Engineer: The target is a DUF4258 domain-containing protein from Bacteroidota, and the binder is a 63-residue minibinder.

Target sequence: MAPKKNERRDPSYVREQGEREARGRKTRKISFSLIKLVTTQGQTIDEWEKEGLLGMFLKRKQFVSQFTVQQALQYKHIKQYTKVDFPPDSEFVCPKHIFGVVWTVMHITSNSKEVVVGYIEDDVFYVVFLDKEHLFWPSSKKNT

Starting design: SESEEEESEIQQEKQLIINLVERMKARGASKGKIIKILKLFLAGSHEKIEPFLENLIEKVKKS

Folding the sequences together gives this model.
Amino acid sequence: MAPKKNERRDPSYVREQGEREARGRKTRKISFSLIKLVTTQGQTIDEWEKEGLLGMFLKRKQFVSQFTVQQALQYKHIKQYTKVDFPPDSEFVCPKHIFGVVWTVMHITSNSKEVVVGYIEDDVFYVVFLDKEHLFWPSSKKNT
Amino acid sequence: SESEEEESEIQQEKQLIINLVERMKARGASKGKIIKILKLFLAGSHEKIEPFLENLIEKVKKS
Repeated sequence: MAPKKNERRDPSYVREQGEREARGRKTRKISFSLIKLVTTQGQTIDEWEKEGLLGMFLKRKQFVSQFTVQQALQYKHIKQYTKVDFPPDSEFVCPKHIFGVVWTVMHITSNSKEVVVGYIEDDVFYVVFLDKEHLFWPSSKKNT
Repeated sequence: SESEEEESEIQQEKQLIINLVERMKARGASKGKIIKILKLFLAGSHEKIEPFLENLIEKVKKS
């Protein structure tokens, strides 16, 4: 039974709960991946390219990728749906192969409704839906 | 662990981008427009896709 050595402090003991949050807040910047993109709900990247939306998304991705996840949340470049697992009044259906995630949205411009929807894992935003009508997270917020 | 599923998913993303380029070509998009889109894909992309995107940009430049 090895004691924890009173002669010097364990350098990790200061940080148990803060460290879980700080892992997502290290200096690593957010990156994006399309490997989880669903084609049966929302739109495709080809549809978005034809409508001029893909370029807007990609420029927003370039801008947001200069931030850590913590910074992106703090500056409200991305928003997380933390009060429920999947928005209950969403027009989208939660894909069966994606579970236990915090659903996250990012607007593709500063003042329009179009969003990408996904989740963040290991500083990667996995884009799941392209949602030009913003039907994933309806704006009608009844306070209940 | 590094599974064949992860490599398969990366290949699916590569194929999605290849298909986009082919559809843009089919509807008459200029080489410059295609290169702009690919450079925008590169920014902030996952590290495993970066060499593919750099190579694809060079291929479009040469075509």

How does the binder sit?

Analyst: Every structure and binding outcome here is a computed prediction, not a measurement. The binder's Leu16 and Leu20 in helix 1, with Ile37, Leu40 and Phe41 in helix 2, cover a hydrophobic patch formed by target Leu34, Ile45, Leu54 and Leu58. Around it, binder Arg27 forms salt bridges with target Asp46 and Glu49, binder Lys33 with that same Glu49, and binder Glu9 with target Lys36. In the loop after helix 2, Gly44 and His46 make backbone hydrogen bonds with target Phe32.

Engineer: With that design as the baseline, what does L16K/K33E do?

Analyst: This candidate is computed to be unfavorable. Binder Leu16 rests against target Ile45, whereas the lysine hydrogen-bonds to the backbone of target Leu37. Glu33 gives up the salt bridge to target Glu49, as expected when the charge is reversed. Either loss could be responsible.

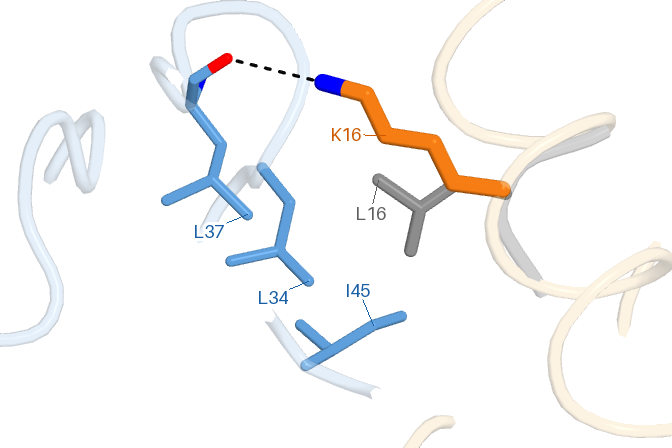
L16K beside target Leu34, Leu37 and Ile45, with the old side chain gray, the new one orange and target residues blue. Each close-up shows one of several predicted models, with close polar atoms joined by dashes; some don't hold up in repeat predictions, and the text doesn't count them.

Engineer: What about L20F/R27Y?

Analyst: The pair is computed to be unfavorable. Phe20 touches the same target residues as the leucine, but Tyr27 only grazes target Lys50 and loses the arginine's salt bridges to target Asp46 and Glu49. The missing positive charge is a plausible cause, though the replacements aren't separated.

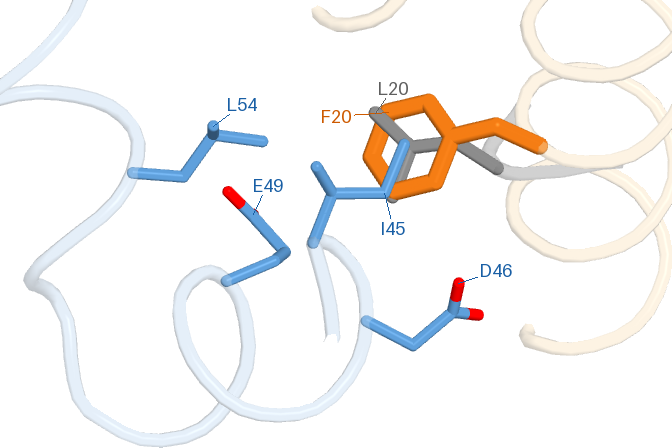
L20F with target Ile45, Asp46, Glu49 and Leu54.

Engineer: And F41E?

Analyst: That is computed to be strongly unfavorable. The binder's phenylalanine lies against target Leu34, Leu54 and Leu58. Glutamate retains the backbone hydrogen bond to target Lys61 but, of those leucines, reaches only Leu58. Putting a charge among nonpolar side chains is probably costly in itself.

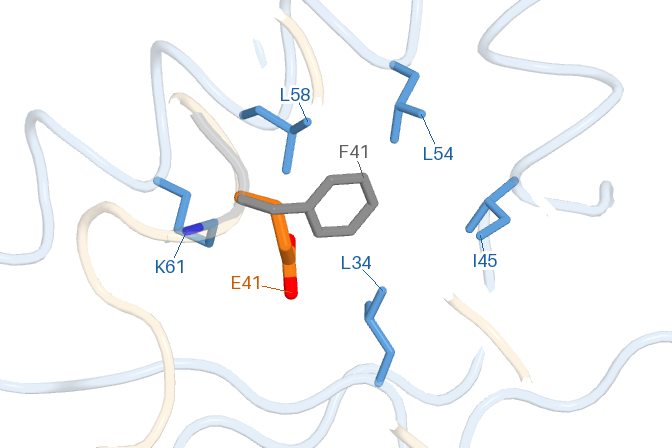
F41E with target Leu34, Ile45, Leu54, Leu58 and Lys61.

Engineer: How does E9R/M24Q fare?

Analyst: It is computed to be strongly unfavorable. Arg9 gains a hydrogen bond to the backbone of target Ile35, but puts a positive charge near target Lys36, where glutamate makes a salt bridge. Gln24 swaps methionine's packing against target Glu49 for a hydrogen bond. Binder Leu20 also loses contact with target Ile45 and Asp46, so repulsion may be only part of the explanation.

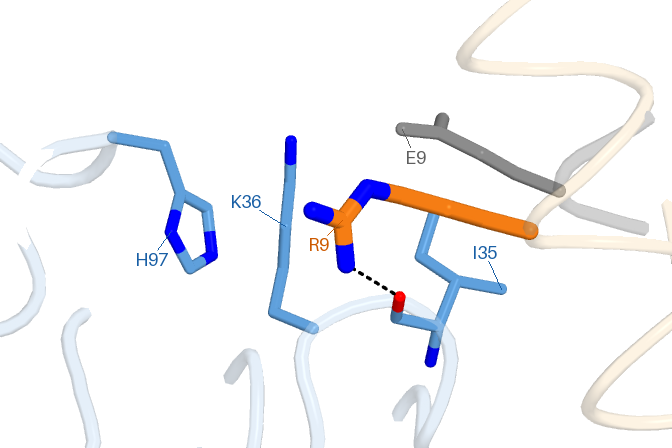
E9R with target Ile35, Lys36 and His97.

Engineer: What happens with L16M?

Analyst: This replacement is computed to be favorable, and it enters the baseline. Methionine preserves the leucine's contact with target Ile45 and also reaches target Leu37. A longer, flexible nonpolar chain seems to fit this edge of the patch better.

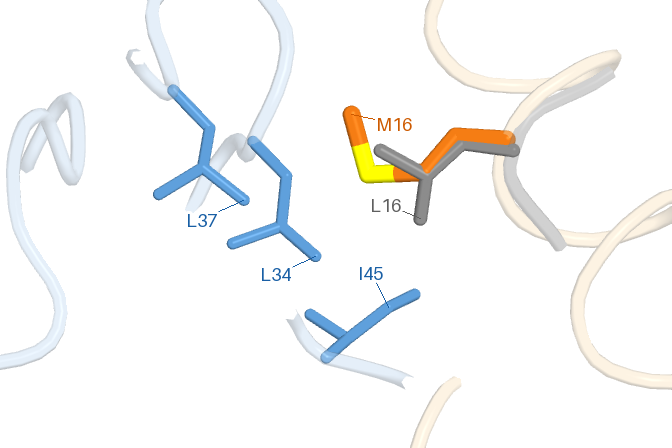
L16M with target Leu34, Leu37 and Ile45.

Engineer: And A29R/K36E on top of that?

Analyst: Together they are computed to be favorable, so both carry forward. Neither original residue has a lasting target contact. Arg29 now forms a salt bridge from its loop to target Glu49, while binder Glu36 brushes target Lys59. Both charges complement their neighbors, so neither gets sole credit. Elsewhere, binder His46 and Glu47 gain hydrogen bonds to target Ser31 and Ser33, respectively, while Met16 slips off target Leu37.

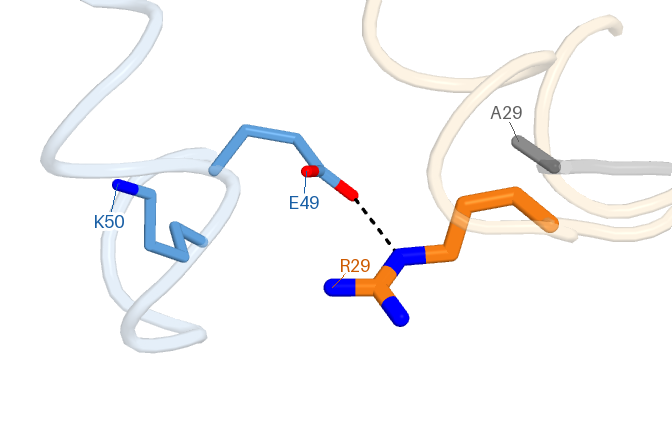
A29R with target Glu49 and Lys50.

Engineer: What does R29H/L40M give?

Analyst: A candidate that is computed to be strongly unfavorable. His29 hydrogen-bonds to target Glu49 in place of the salt bridge, and the new bonds to target Ser31 and Ser33 disappear. Met40 keeps the leucine's contacts and adds target Gly55. That points tentatively to the loss of the arginine's charge.

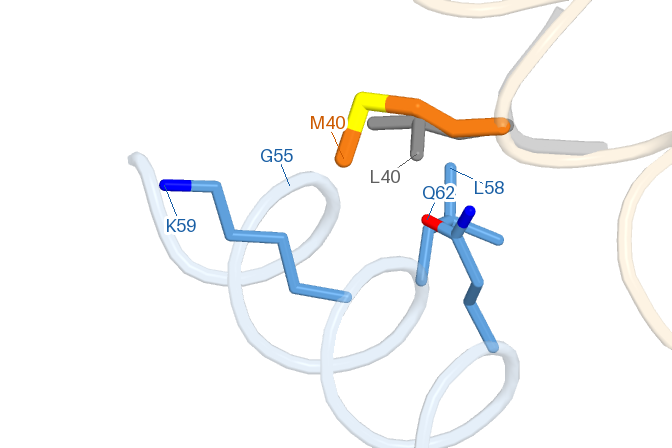
L40M with target Gly55, Leu58, Lys59 and Gln62.

Engineer: How about L40R/F41Y?

Analyst: The effect is computed to be neutral, and the baseline stays. Like leucine, Arg40 lies along target Leu58 and Lys59 and bonds through its backbone to target Lys61. Tyr41 holds target Leu58 but loses Leu34 and Leu54. Keeping an aromatic ring may be why it is tolerated where glutamate is not.

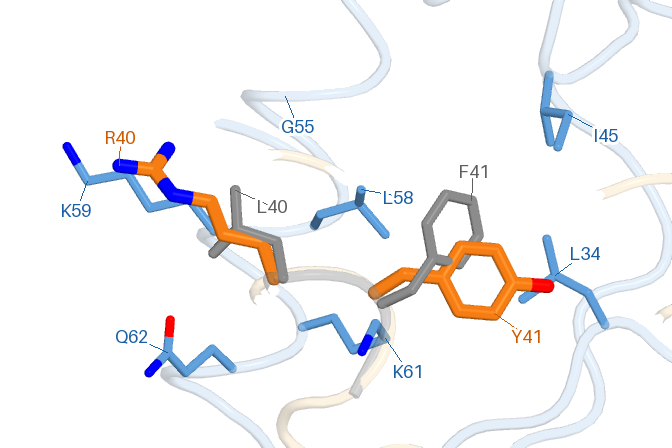
L40R/F41Y with target Leu34, Ile45, Gly55, Leu58, Lys59, Lys61 and Gln62.

Engineer: And E9R combined with L20F?

Analyst: E9R/L20F is computed to be unfavorable. Arg9 forfeits the salt bridge to target Lys36 and only skims target Ile35 and Tyr126. Phe20 adds contact with target Asp46, but binder Met16, Ile37 and Phe41 each lose a hydrophobic partner. The bulky ring may disturb its neighbors, although the charge reversal could also account for the result.

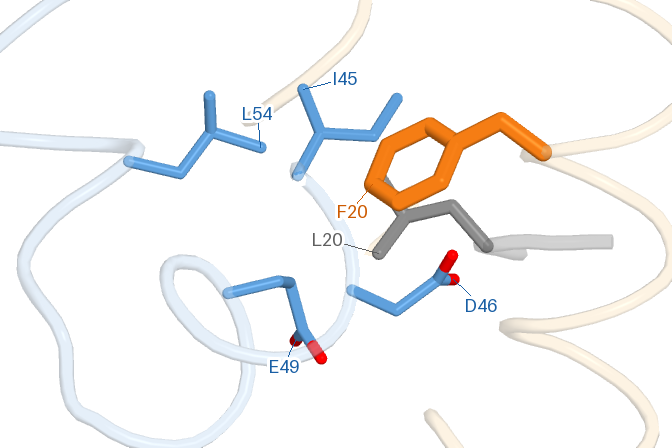
L20F with target Ile45, Asp46, Glu49 and Leu54.

Engineer: What about L20F/R27E?

Analyst: That combination is computed to be strongly unfavorable. Phe20 matches the leucine's contacts, while Glu27 has no persistent contact with the target. The arginine's salt bridges to target Asp46 and Glu49 are gone, and those acids would be expected to repel a glutamate.

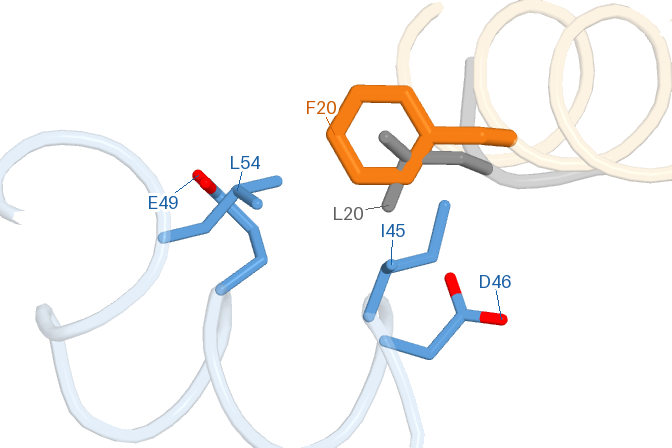
L20F shown against target Ile45, Asp46, Glu49 and Leu54.

Engineer: How does L40D/F41Y compare?

Analyst: It is computed to be neutral and is not adopted. Asp40 keeps the leucine's contacts, adding a salt bridge to target Lys59 and a hydrogen bond to target Gln62. Tyr41 touches target Leu34 and Leu58 but misses Leu54. Gains and losses may cancel. With tyrosine next to it, position 40 evidently accepts either charge.

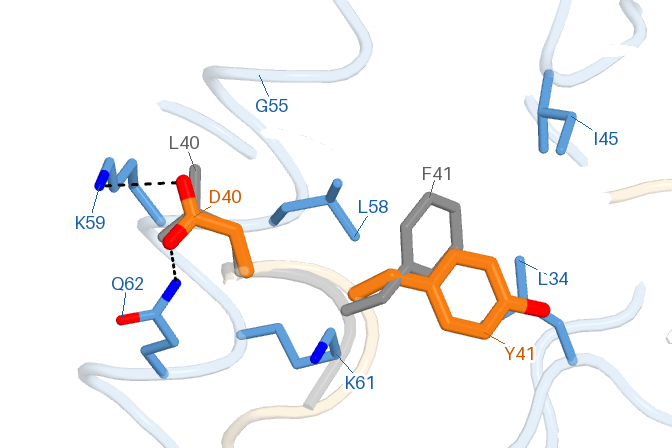
L40D/F41Y with target Leu34, Ile45, Gly55, Leu58, Lys59, Lys61 and Gln62.

Engineer: And R27M/L40S?

Analyst: This is computed to be strongly unfavorable. The binder can't be placed reliably, so the new contacts are unknown. Methionine cannot reproduce Arg27's salt bridges to target Asp46 and Glu49, and serine offers less surface than Leu40 to target Leu58 and Lys59, but any explanation is conjecture.

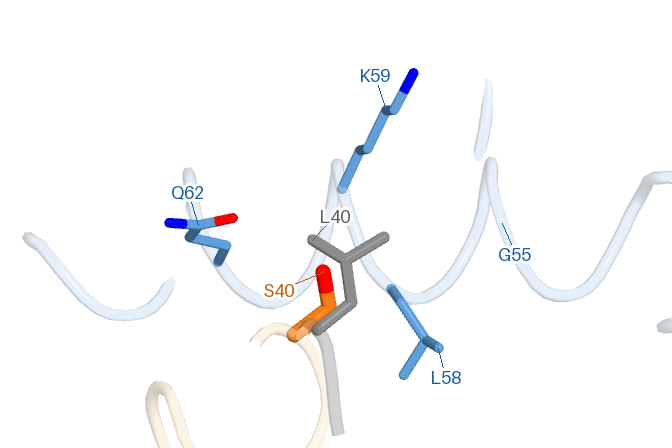
L40S with target Gly55, Leu58, Lys59 and Gln62.

Engineer: What does L20D do?

Analyst: By itself it is computed to be strongly unfavorable. The binder's leucine spans target Ile45, Glu49 and Leu54, while aspartate touches only Ile45. Binder Ile37 also loses target Leu58. A short acid probably suits neither the hydrophobic patch nor the target's nearby acids.

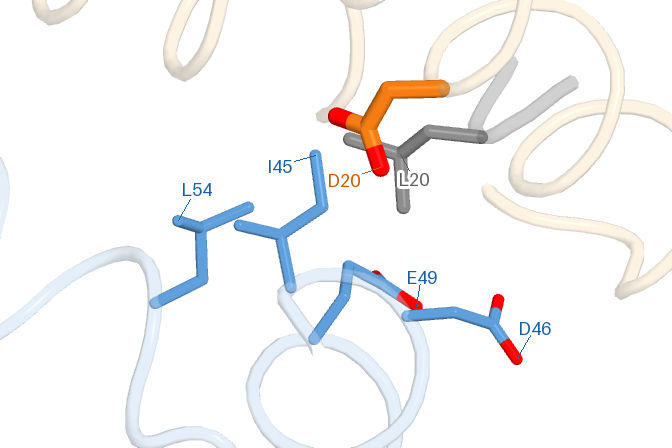
L20D with target Ile45, Asp46, Glu49 and Leu54.

Engineer: What about R23K/E47V?

Analyst: The change is computed to be neutral, leaving the baseline as it is. Lys23 sits against target Asp46 just as arginine does. In helix 3, Val47 drops the glutamate's hydrogen bond to target Ser33 and its contact with target Ile35, which suggests that these are dispensable. Binder Met16 regaining target Leu37 may compensate.

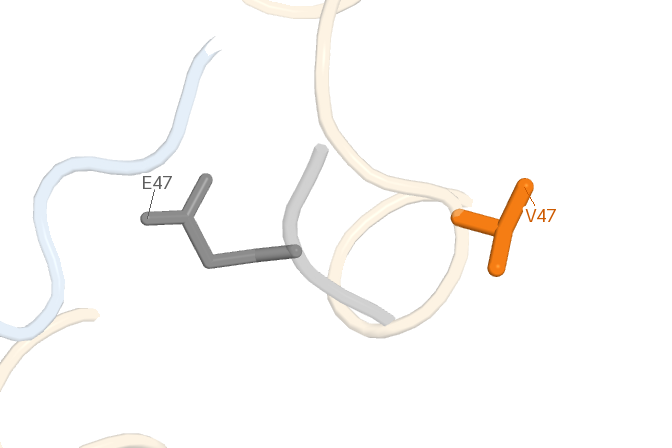
E47V, with the old binder laid onto the new pose and no target residue near enough to draw.

Engineer: And I10L/S45A?

Analyst: These replacements are computed to be favorable, and both join the baseline. Leu10 lightly touches target Ile35, where isoleucine has no regular contact. Binder Ala45, like the serine, just grazes target Ser31, Phe32 and Lys61. Elsewhere, binder Glu13 recovers its hydrogen bond to the backbone of target Leu34 and Met16 reaches target Leu37 again, while the bonds from binder His46 and Glu47 to target Ser31 and Ser33 go. These small shifts don't clearly explain the gain.

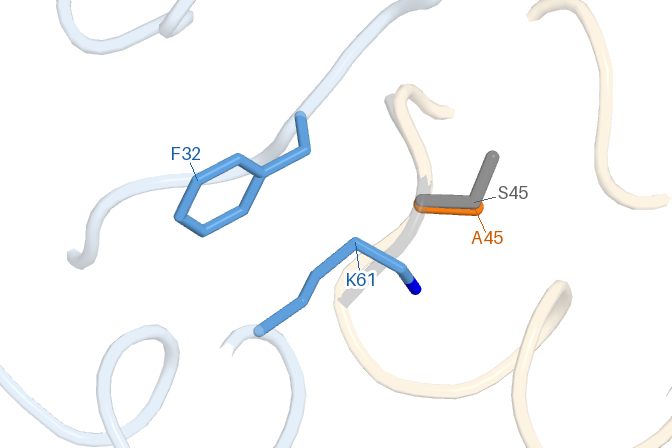
S45A with target Phe32 and Lys61.

Engineer: How does L40Y/A43H fare?

Analyst: It is computed to be strongly unfavorable, and the contacts don't show why. Tyr40 retains the leucine's partners and adds target Gln62. His43, like alanine, touches that glutamine and bonds through its backbone to target Lys61. Larger rings on both sides of the glutamine might crowd it.

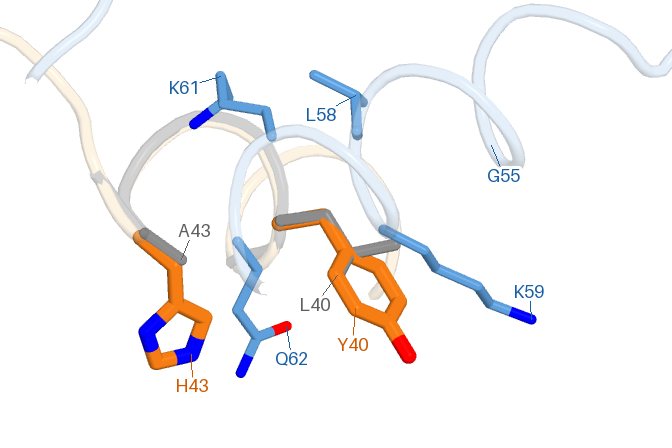
L40Y/A43H with target Gly55, Leu58, Lys59, Lys61 and Gln62.

Engineer: What about R29M/L40D?

Analyst: This candidate is computed to be unfavorable. Asp40 again adds a salt bridge to target Lys59, but Met29 merely brushes target Glu49, and binder Leu20 loses target Leu54. Since Asp40 is tolerated alongside Tyr41, losing Arg29's salt bridge is the likelier cause.

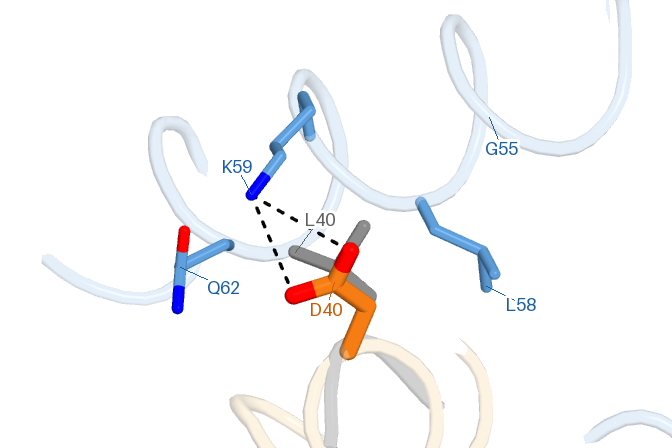
L40D with target Gly55, Leu58, Lys59 and Gln62.

Engineer: And L20P?

Analyst: Proline there is computed to be strongly unfavorable. Like aspartate, it keeps target Ile45 but loses Glu49 and Leu54. It also lacks the backbone NH that helical hydrogen bonding needs, so it may distort helix 1.

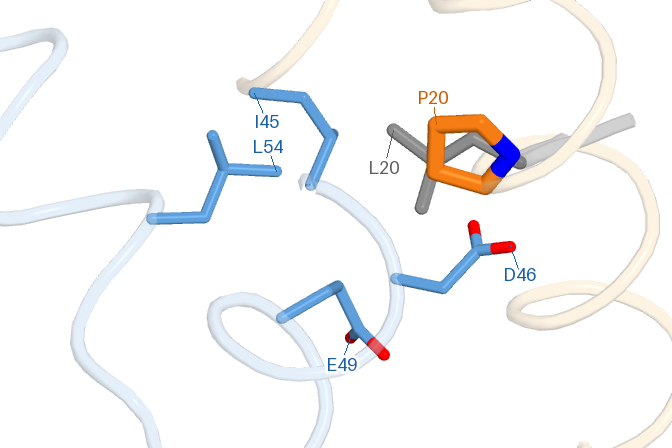
L20P with target Ile45, Asp46, Glu49 and Leu54.

Engineer: Which design comes out best overall?

Analyst: The one carrying I10L/L16M/A29R/K36E/S45A. It is computed to be strongly favorable relative to the start, and its interface is predicted with confidence.

Final design: SESEEEESELQQEKQMIINLVERMKARGRSKGKIIEILKLFLAGAHEKIEPFLENLIEKVKKS

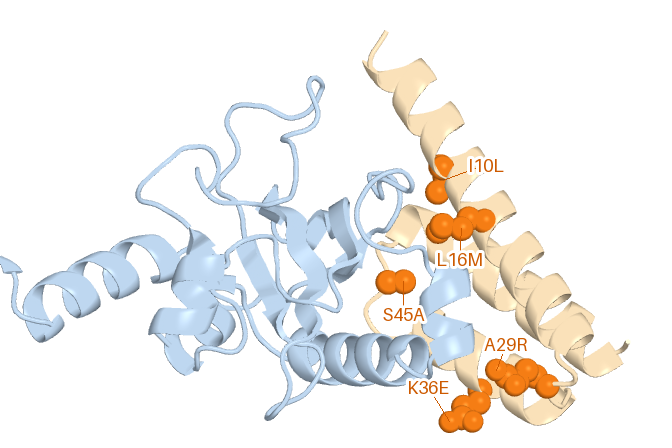
The whole final complex, with the target pale blue, the binder pale orange and side chains that differ from the start as orange spheres.

Engineer: So what does this target want from a binder?

Analyst: The predictions favor nonpolar side chains over the target's Leu34, Leu37, Ile45, Leu54 and Leu58: methionine at binder position 16, leucine at 20 and an aromatic ring at 41. Single replacements argue against an acid at 20 or 41 and against proline at 20. Phenylalanine at 20 appears only in unfavorable pairs.

Around that patch, they favor complementary charges: binder Arg27 and Arg29 facing the target's acidic Asp46 and Glu49, and binder Glu9 facing target Lys36. Every candidate that replaces one of these is computed to be unfavorable, though always with a second replacement present. Binder Leu10, Glu36 and Ala45 come from favorable pairs, so their individual worth is unknown.

The best design also retains backbone hydrogen bonds to target Phe32 and Lys61, from the end of helix 2 and the following loop. Binder positions 23, 40 and 47 appear to allow some variation, but the predictions advise against bulky rings at 40 and 43 together.